Interviewer: The target is the immunoglobulin-like domain of spore germination from Aquiflexum, with this sequence: MRNHKITIKKIFPNGSLDLSDKGKTEVDPGDTVTWKIGRRSGVKEITGIINNSEINIFSEGPTRVGNSKNWEGTVDPNIPRGSEEEYEIAYTKTGSSANQMFDPKISVRLSFDS

The starting binder is an antibody Fv: VH: QVQLQESGAEVMKPGASVKISCKATGYKSNSNLSEWVKQRPGHGLEWIGEIYPESGYTYYNEKFKGKATFTADTSSNTAYMQLSSLTSEDSAVYYCARKYRAHYYWGQGTTLTVSS VL: DIELTQSPATLSVTPGDSVSLSCRASQSVNSKLHWYQQKSHESPRLLIKYASELMSGIPSRFSGSGSGTDFTLSINSVETEDFGMYFCQQKYDSLRTFGGGTKLEIK

Co-folded model of the target and the binder:
Amino acid sequence: MRNHKITIKKIFPNGSLDLSDKGKTEVDPGDTVTWKIGRRSGVKEITGIINNSEINIFSEGPTRVGNSKNWEGTVDPNIPRGSEEEYEIAYTKTGSSANQMFDPKISVRLSFDS
Amino acid sequence: QVQLQESGAEVMKPGASVKISCKATGYKSNSNLSEWVKQRPGHGLEWIGEIYPESGYTYYNEKFKGKATFTADTSSNTAYMQLSSLTSEDSAVYYCARKYRAHYYWGQGTTLTVSS
Amino acid sequence: DIELTQSPATLSVTPGDSVSLSCRASQSVNSKLHWYQQKSHESPRLLIKYASELMSGIPSRFSGSGSGTDFTLSINSVETEDFGMYFCQQKYDSLRTFGGGTKLEIK
């Protein structure tokens, strides 16, 4: 069981997010995924991590971790390998209360190789 | 079989308050984003705002601040919108909408009539 | 507010005609522009998301194009079931807005 960290590094001028995984994280069934806000990213808060595809790979969350700024989800231990979810990161910019959206992907690895 | 069922039509007097419900059935989601839309003849569709119960995020169109209040009951999979201090301008059809997976689902609409 | 201007306000056509509906944004919404159909006495139905992505279950005679500020919904060979209102919506800005609509009616 691994934890995969996806850090929001910055906001590009077009409003898209620079993610540490470049929007292409590969996971195994039963892994956890943590979304973090990078220092000086320009992001104030993540307000949602939202499924945007027919396939949902998470059995738990993603939800906010306590009172932190981090979000975490658990990949379904029974999810078929090769499954892919499109999702949305809802966030606010520093100095704004309004949501912005960014649409990355997350995939379940086809093989057991790590 | 995803369905959004809104509460039934309402006839209200000016100055009253009303609470419209939107119950989702036929799915489970870790996201319960709910949006609300107003439609009056001749005025098209107006977006009222949204609620993300999981984060406590709400966003209201400035036109509806103080008019509309969103709440949700995740145990019953139901979103609510309260409209306060009703006037004839509030007479409209009100829709809820929810995102589930790749699709966007709409309730059947709640007709509100405000008259003396 | 991002204003969406739909034109024409009304299209009168005969079944079998091909038509294009315009939606123009007051500023760029990238590709976060969606198209809805609303038939009489029904709730809106999402036809196209992200400017060009046809929703499951929508006939292939519907298509969308554009990005930035200029968007088009095309219906190739209109069928009788297609008459009704068509709305564009942007979800680029947190304040989501709709266009004023185009009525597609039988000539």

Where do they meet?

Designer: The site spans target strands bearing T47, I50, E88, A90 and M101, and loops bearing N52 to E54, S97 to N99, and D103. VH CDR-H2 lies over the strands and reaches A98, CDR-H3 meets the N52 loop, and VL touches the stretch from A98 to D103. Numbering is sequential along each chain, and antibody residues always carry VH or VL. However believable, the structures and binding effects here are all computed, and none is measured.

Interviewer: What comes of the first candidate, VH Y52->F + VH Y57->H, in CDR-H2?

Designer: Predicted affinity is higher. VH F52 keeps the tyrosine's contacts with target I50, A90 and M101 and adds T47 and N99. VH H57 stays against T47, leaves T92, and hydrogen-bonds to the backbone of S97 instead of N99. Dropping a hydroxyl may suit the largely nonpolar patch around I50, but the mutations arrive together, so neither can take the credit. Both are carried forward.

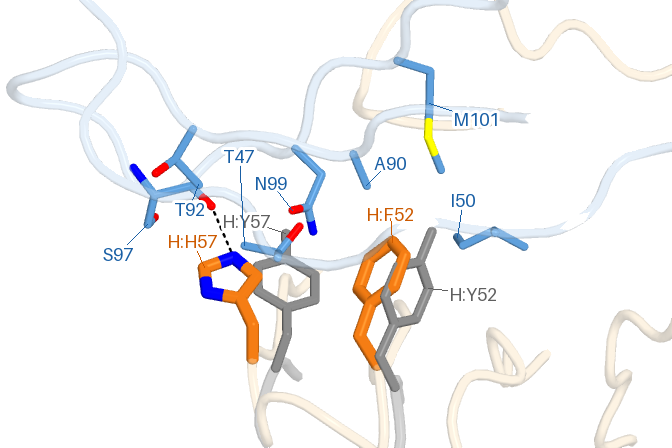
VH Y52->F + VH Y57->H near target T47, I50, A90, S97 and M101, with old side chains gray, new ones orange and target residues blue. In every panel, a dashed line is a polar contact in that particular model; some don't hold up in repeat predictions, and the text doesn't count them.

Interviewer: And VL S94->L, in CDR-L3?

Designer: That is predicted to be severely damaging. The serine touches target A98 and hydrogen-bonds to Q100 and the N99 backbone. Leucine rests against the same residues without those bonds, and its bulk may fit poorly beside this loop. The serine stays.

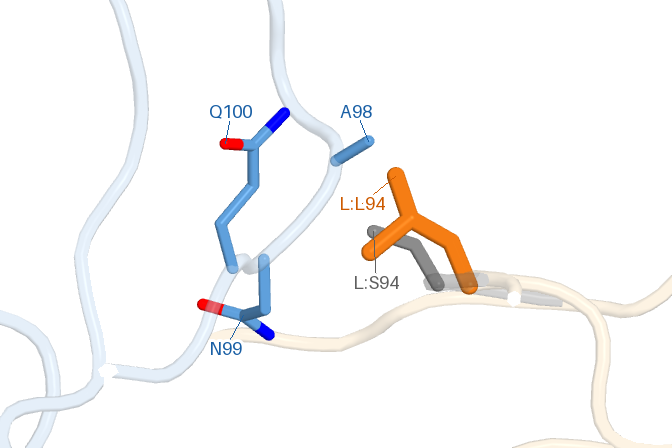
VL S94->L beside target A98, N99 and Q100.

Interviewer: How does VH S55->V, in CDR-H2, compare with the best design so far?

Designer: It is expected to enhance affinity. Valine gives up the serine's hydrogen bond to the target T47 backbone, but keeps contact with T47 and W71 and reaches E45 and R64. Next door, VH E54 gains a bond to the R64 backbone. A branched, nonpolar group probably fills this spot better than a hydroxyl. It joins the best design so far.

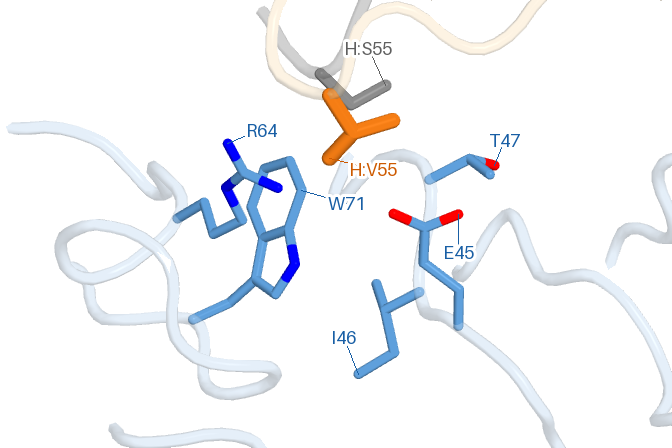
VH S55->V among target E45, T47, R64 and W71.

Interviewer: What about VH Y59->R, further along CDR-H2?

Designer: Predicted affinity is much lower. The tyrosine lies against target S97 and A98, whereas the arginine candidate has no reliable placement on the target, so its contacts cannot be read. Perhaps these small loop residues favor a broad ring over a flexible, charged chain. The tyrosine remains.

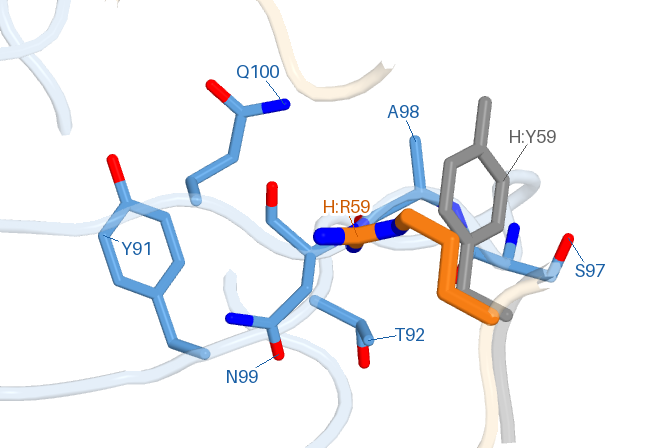
VH Y59->R, overlaid on the earlier design's pose, near target S97, A98 and N99.

Interviewer: What happens with the charge reversal VL E53->R, in CDR-L2?

Designer: It is predicted to be advantageous. The glutamate has no lasting contact with the target, while arginine forms a salt bridge with target E86. With E88 and D103 also acidic, a positive charge plausibly suits this side of the site. The gain comes despite VH H103 losing its hydrogen bond to target E54, and the arginine is carried forward.

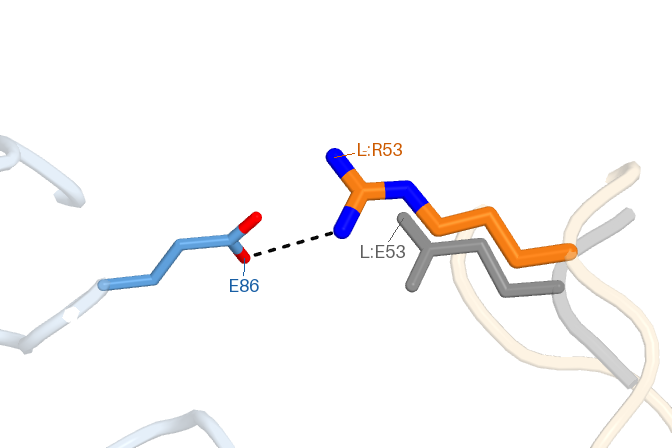
VL E53->R with target E86.

Interviewer: Back in CDR-L3, how does VL S94->A fare?

Designer: Predicted affinity is about the same. Alanine still touches target A98 but loses the hydrogen bonds to N99 and Q100, while VH H103 regains its bond to target E54. This suggests that the serine's bonds are dispensable and that leucine's trouble is its size. The best design so far keeps serine.

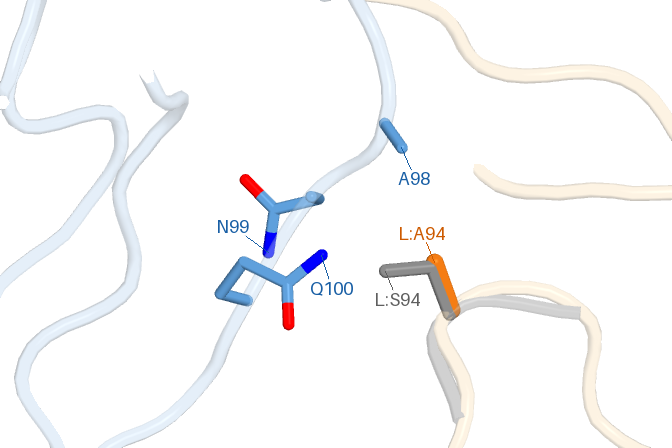
VL S94->A beside target A98, N99 and Q100.

Interviewer: And the pair VL S52->T + VL S94->A?

Designer: The combination is predicted to be tolerated, with no real gain. VL position 52, in CDR-L2, makes no consistent target contact as serine or threonine, and the alanine again touches only target A98. The extra methyl group seems to have nothing to engage. Neither mutation is kept.

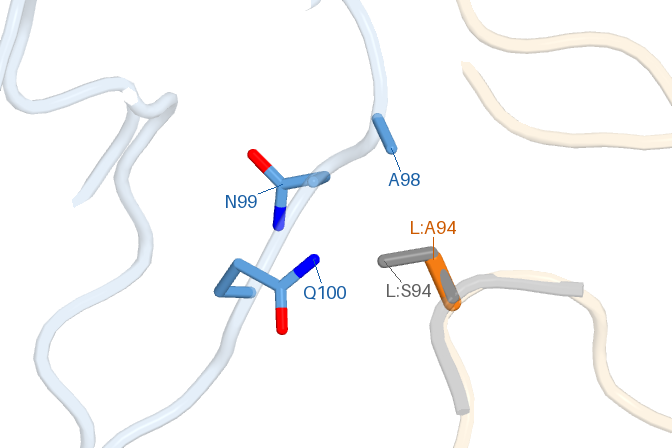
The VL S94->A mutation of this pair, with target A98, N99 and Q100.

Interviewer: What does VH N30->T do in CDR-H1?

Designer: It leaves predicted affinity essentially unchanged. Asparagine and threonine both merely graze target T63. At the rim of the interface, exchanging small polar side chains probably matters little, and the asparagine stays.

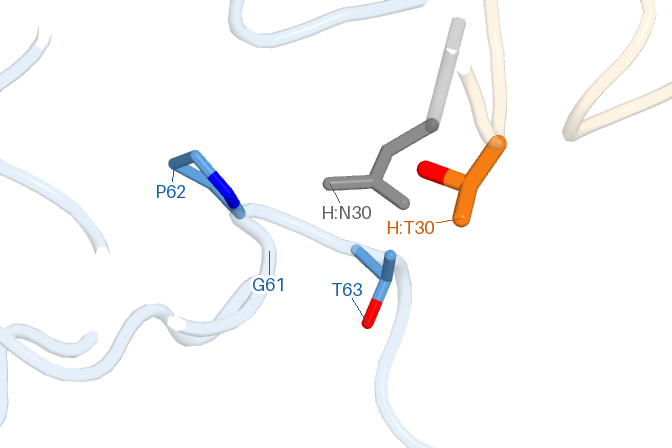
VH N30->T near target G61, P62 and T63.

Interviewer: How about VH Y59->M + VL R53->L?

Designer: Together they are expected to reduce affinity sharply. They remove the ring that lies against target S97 and A98 and the charge that pairs with E86, and the modelled complex is too uncertain to show what replaces either. The earlier arginine result makes losing VH Y59 a suspect, but the blame cannot be divided. Both are dropped.

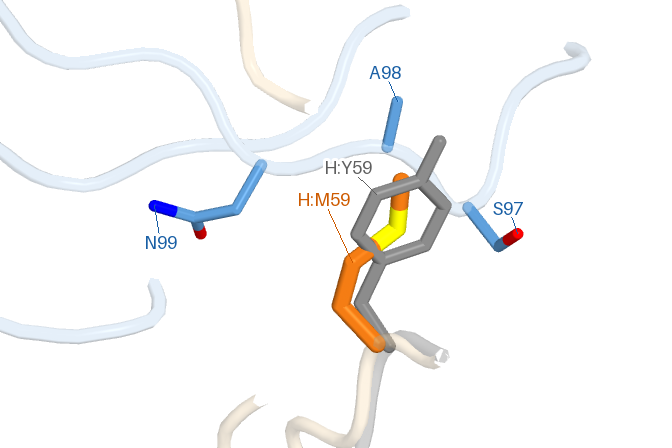
VH Y59->M, overlaid on the earlier design's pose, near target S97, A98 and N99.

Interviewer: What is the outcome for VL Y50->L, in CDR-L2?

Designer: Predicted affinity is lower. In the best design so far, the tyrosine hydrogen-bonds to target N52 and D103. Leucine is shorter, has no hydroxyl and makes no stable contact, so reach and polarity both seem useful here. The tyrosine is retained.

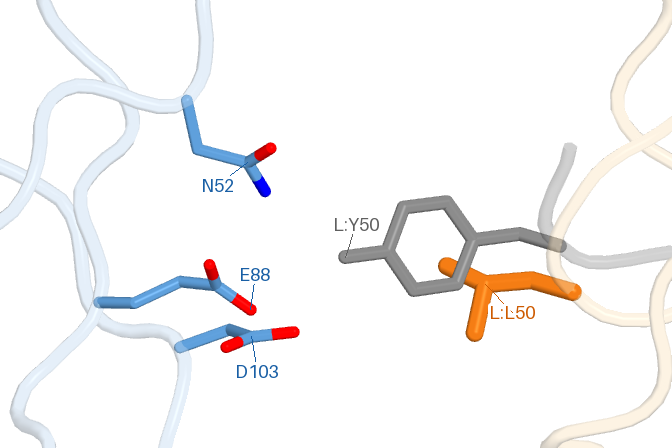
VL Y50->L near target N52, E88 and D103.

Interviewer: And VH F52->Y + VL Y50->K?

Designer: This candidate is predicted to be damaging. Restoring the hydroxyl at VH position 52 adds a hydrogen bond to target N99 but loses contact with M101. VL K50 forms a salt bridge with D103 in place of the tyrosine's bonds to N52 and D103. Either mutation could be responsible, and neither is adopted. New polar contacts need not outweigh what they displace.

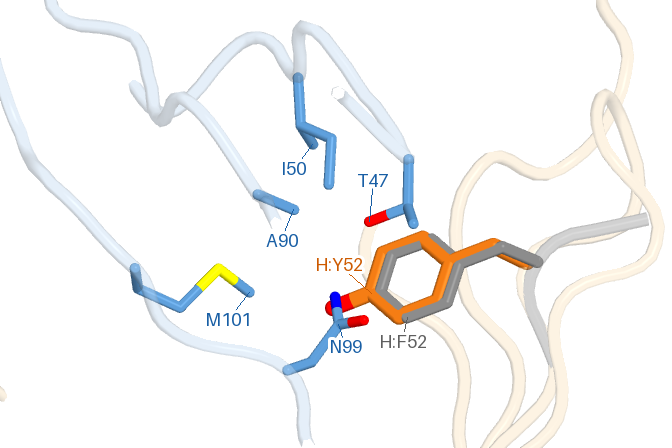
The VH F52->Y mutation of this pair, with target T47, I50, A90, N99 and M101.

Interviewer: What follows from VH Y59->W + VH R101->Y?

Designer: Predicted affinity holds roughly level. Tryptophan covers target S97 and A98 as tyrosine does, which fits a preference for an aromatic ring. In CDR-H3, VH Y101 gives up the arginine's hydrogen bond to the target E54 backbone and lies along E54, I55 and N56. The effects could be small or could cancel. The best design so far stands.

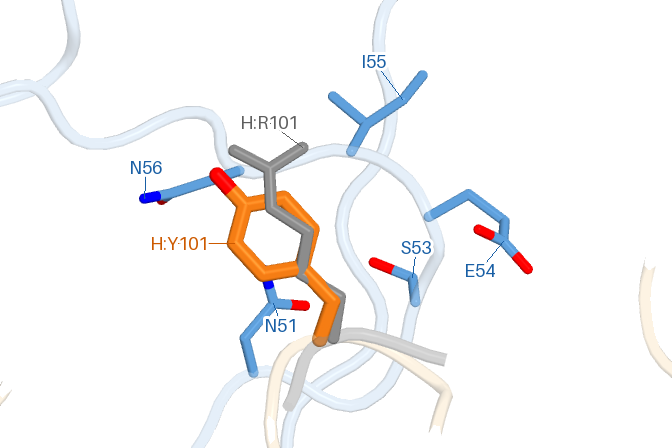
The VH R101->Y mutation of this pair, with target E54, I55 and N56.

Interviewer: How does VL S94->L behave now that VH V55 and VL R53 are present?

Designer: Once more, predicted affinity is far lower. Leucine touches target A98 and Q100 without the serine's hydrogen bonds, and new bonds from VH E50 and VH H57 to target N99 do not rescue it. Since alanine also lacks the serine's bonds and is tolerated, crowding is the likelier cause. Leucine is again set aside.

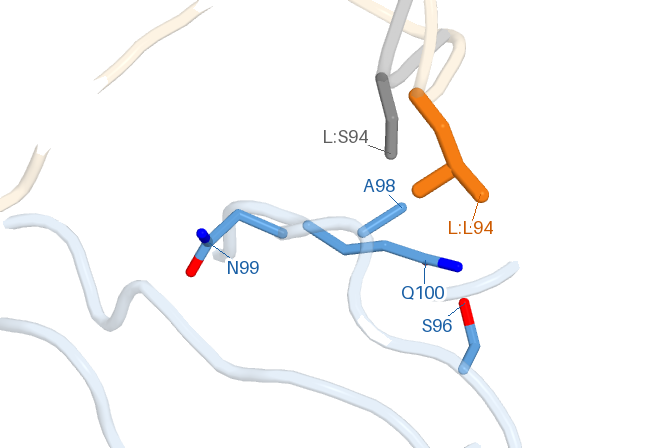
VL S94->L near target S96, A98, N99 and Q100.

Interviewer: What about VL K32->Y, in CDR-L1?

Designer: It is expected to reduce affinity. The lysine donates a hydrogen bond to the target M101 backbone, whereas tyrosine only brushes D103. Losing that bond, along with a positive charge near an acidic residue, may explain the drop. The lysine stays.

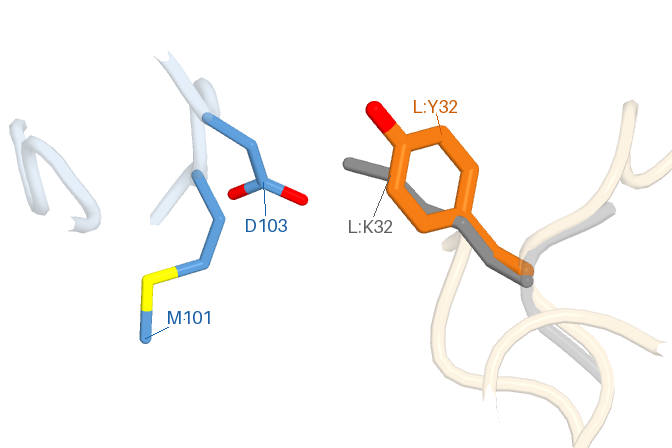
VL K32->Y near target M101 and D103.

Interviewer: And VH K99->P, in CDR-H3, joined with the CDR-L3 mutation to give VH K99->P + VL S94->A?

Designer: The pair is predicted to be tolerated, with affinity about level. VH K99 touches target I50, hydrogen-bonds to N52 and forms a salt bridge with E88, and proline keeps none of this. The alanine retains only A98, and VH H103 bonds to target E54, as with alanine alone. The contacts do not explain why losing the lysine costs so little. Neither mutation is carried forward.

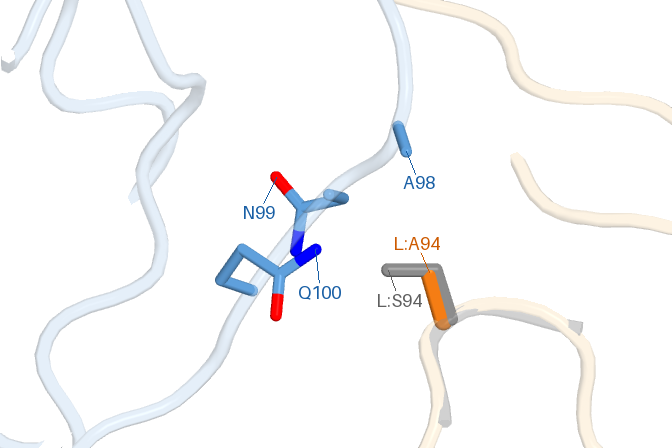
The VL S94->A mutation of this pair, beside target A98, N99 and Q100.

Interviewer: What comes of VH A102->T, also in CDR-H3?

Designer: Predicted affinity is lower. Threonine keeps the alanine's contacts with target S53 and E54 and even adds a hydrogen bond to E54, so the contacts alone do not account for it. A branched side chain may be awkward so close to this loop. Alanine remains.

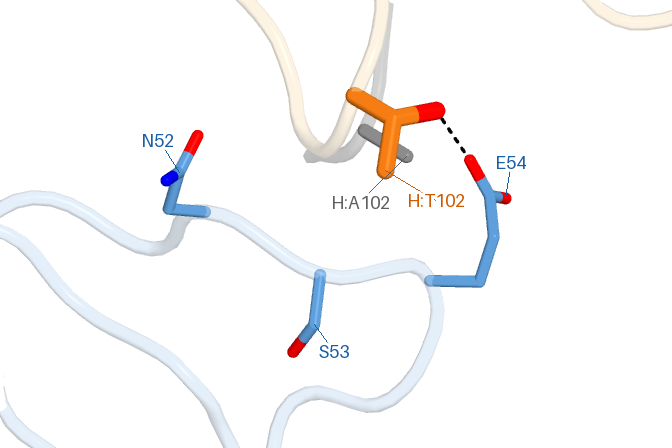
VH A102->T against target N52, S53 and E54.

Interviewer: And VL K32->E, in CDR-L1?

Designer: That is predicted to be damaging. The bond to the target M101 backbone disappears, and the glutamate sits near the like charge of D103. Repulsion may contribute, though neutral tyrosine also fares worse, so losing the lysine could be enough. The mutation is not kept.

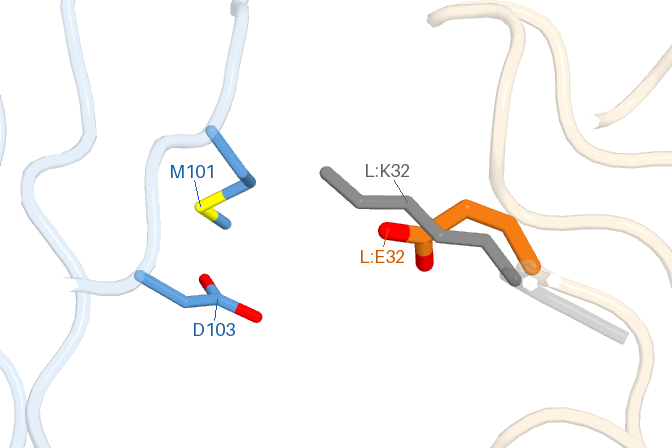
VL K32->E near target M101 and D103.

Interviewer: Which design comes out best overall?

Designer: It carries VH Y52->F + VH S55->V + VH Y57->H + VL E53->R. Its predicted affinity is much higher than the starting design's, and its interface is modelled with confidence. Its sequence is: VH: QVQLQESGAEVMKPGASVKISCKATGYKSNSNLSEWVKQRPGHGLEWIGEIFPEVGHTYYNEKFKGKATFTADTSSNTAYMQLSSLTSEDSAVYYCARKYRAHYYWGQGTTLTVSS VL: DIELTQSPATLSVTPGDSVSLSCRASQSVNSKLHWYQQKSHESPRLLIKYASRLMSGIPSRFSGSGSGTDFTLSINSVETEDFGMYFCQQKYDSLRTFGGGTKLEIK

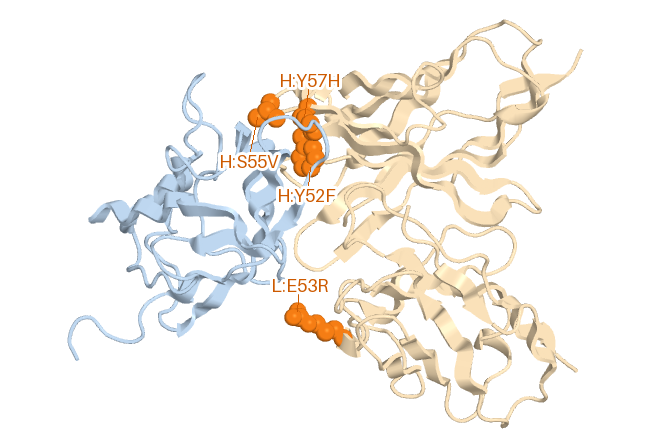
The whole final complex, with the target pale blue, the binder pale orange and side chains that differ from the start as orange spheres.

Interviewer: So what does this target want from a binder?

Designer: The predictions favor close, largely nonpolar contact from CDR-H2: VH F52 over target I50, A90 and M101, VH V55 against T47 and W71, and an aromatic ring at VH position 59 over S97 and A98. VH H57 bonds to the S97 backbone, though its benefit is seen only together with VH F52. On the acidic side, they favor positive charges and hydrogen-bond donors: VL R53 for target E86, VL K32 for the M101 backbone, and VL Y50 for N52 and D103.

They also favor small side chains against the target's loops, serine or alanine at VL position 94 and alanine at VH position 102. VH positions 30, 99 and 101 and VL position 52 appear more forgiving, on limited evidence. They argue against bulk at VL position 94, flexible replacements for the VH Y59 ring, negative charge near target E86 or D103, and assuming that an added hydrogen bond or salt bridge will raise predicted affinity.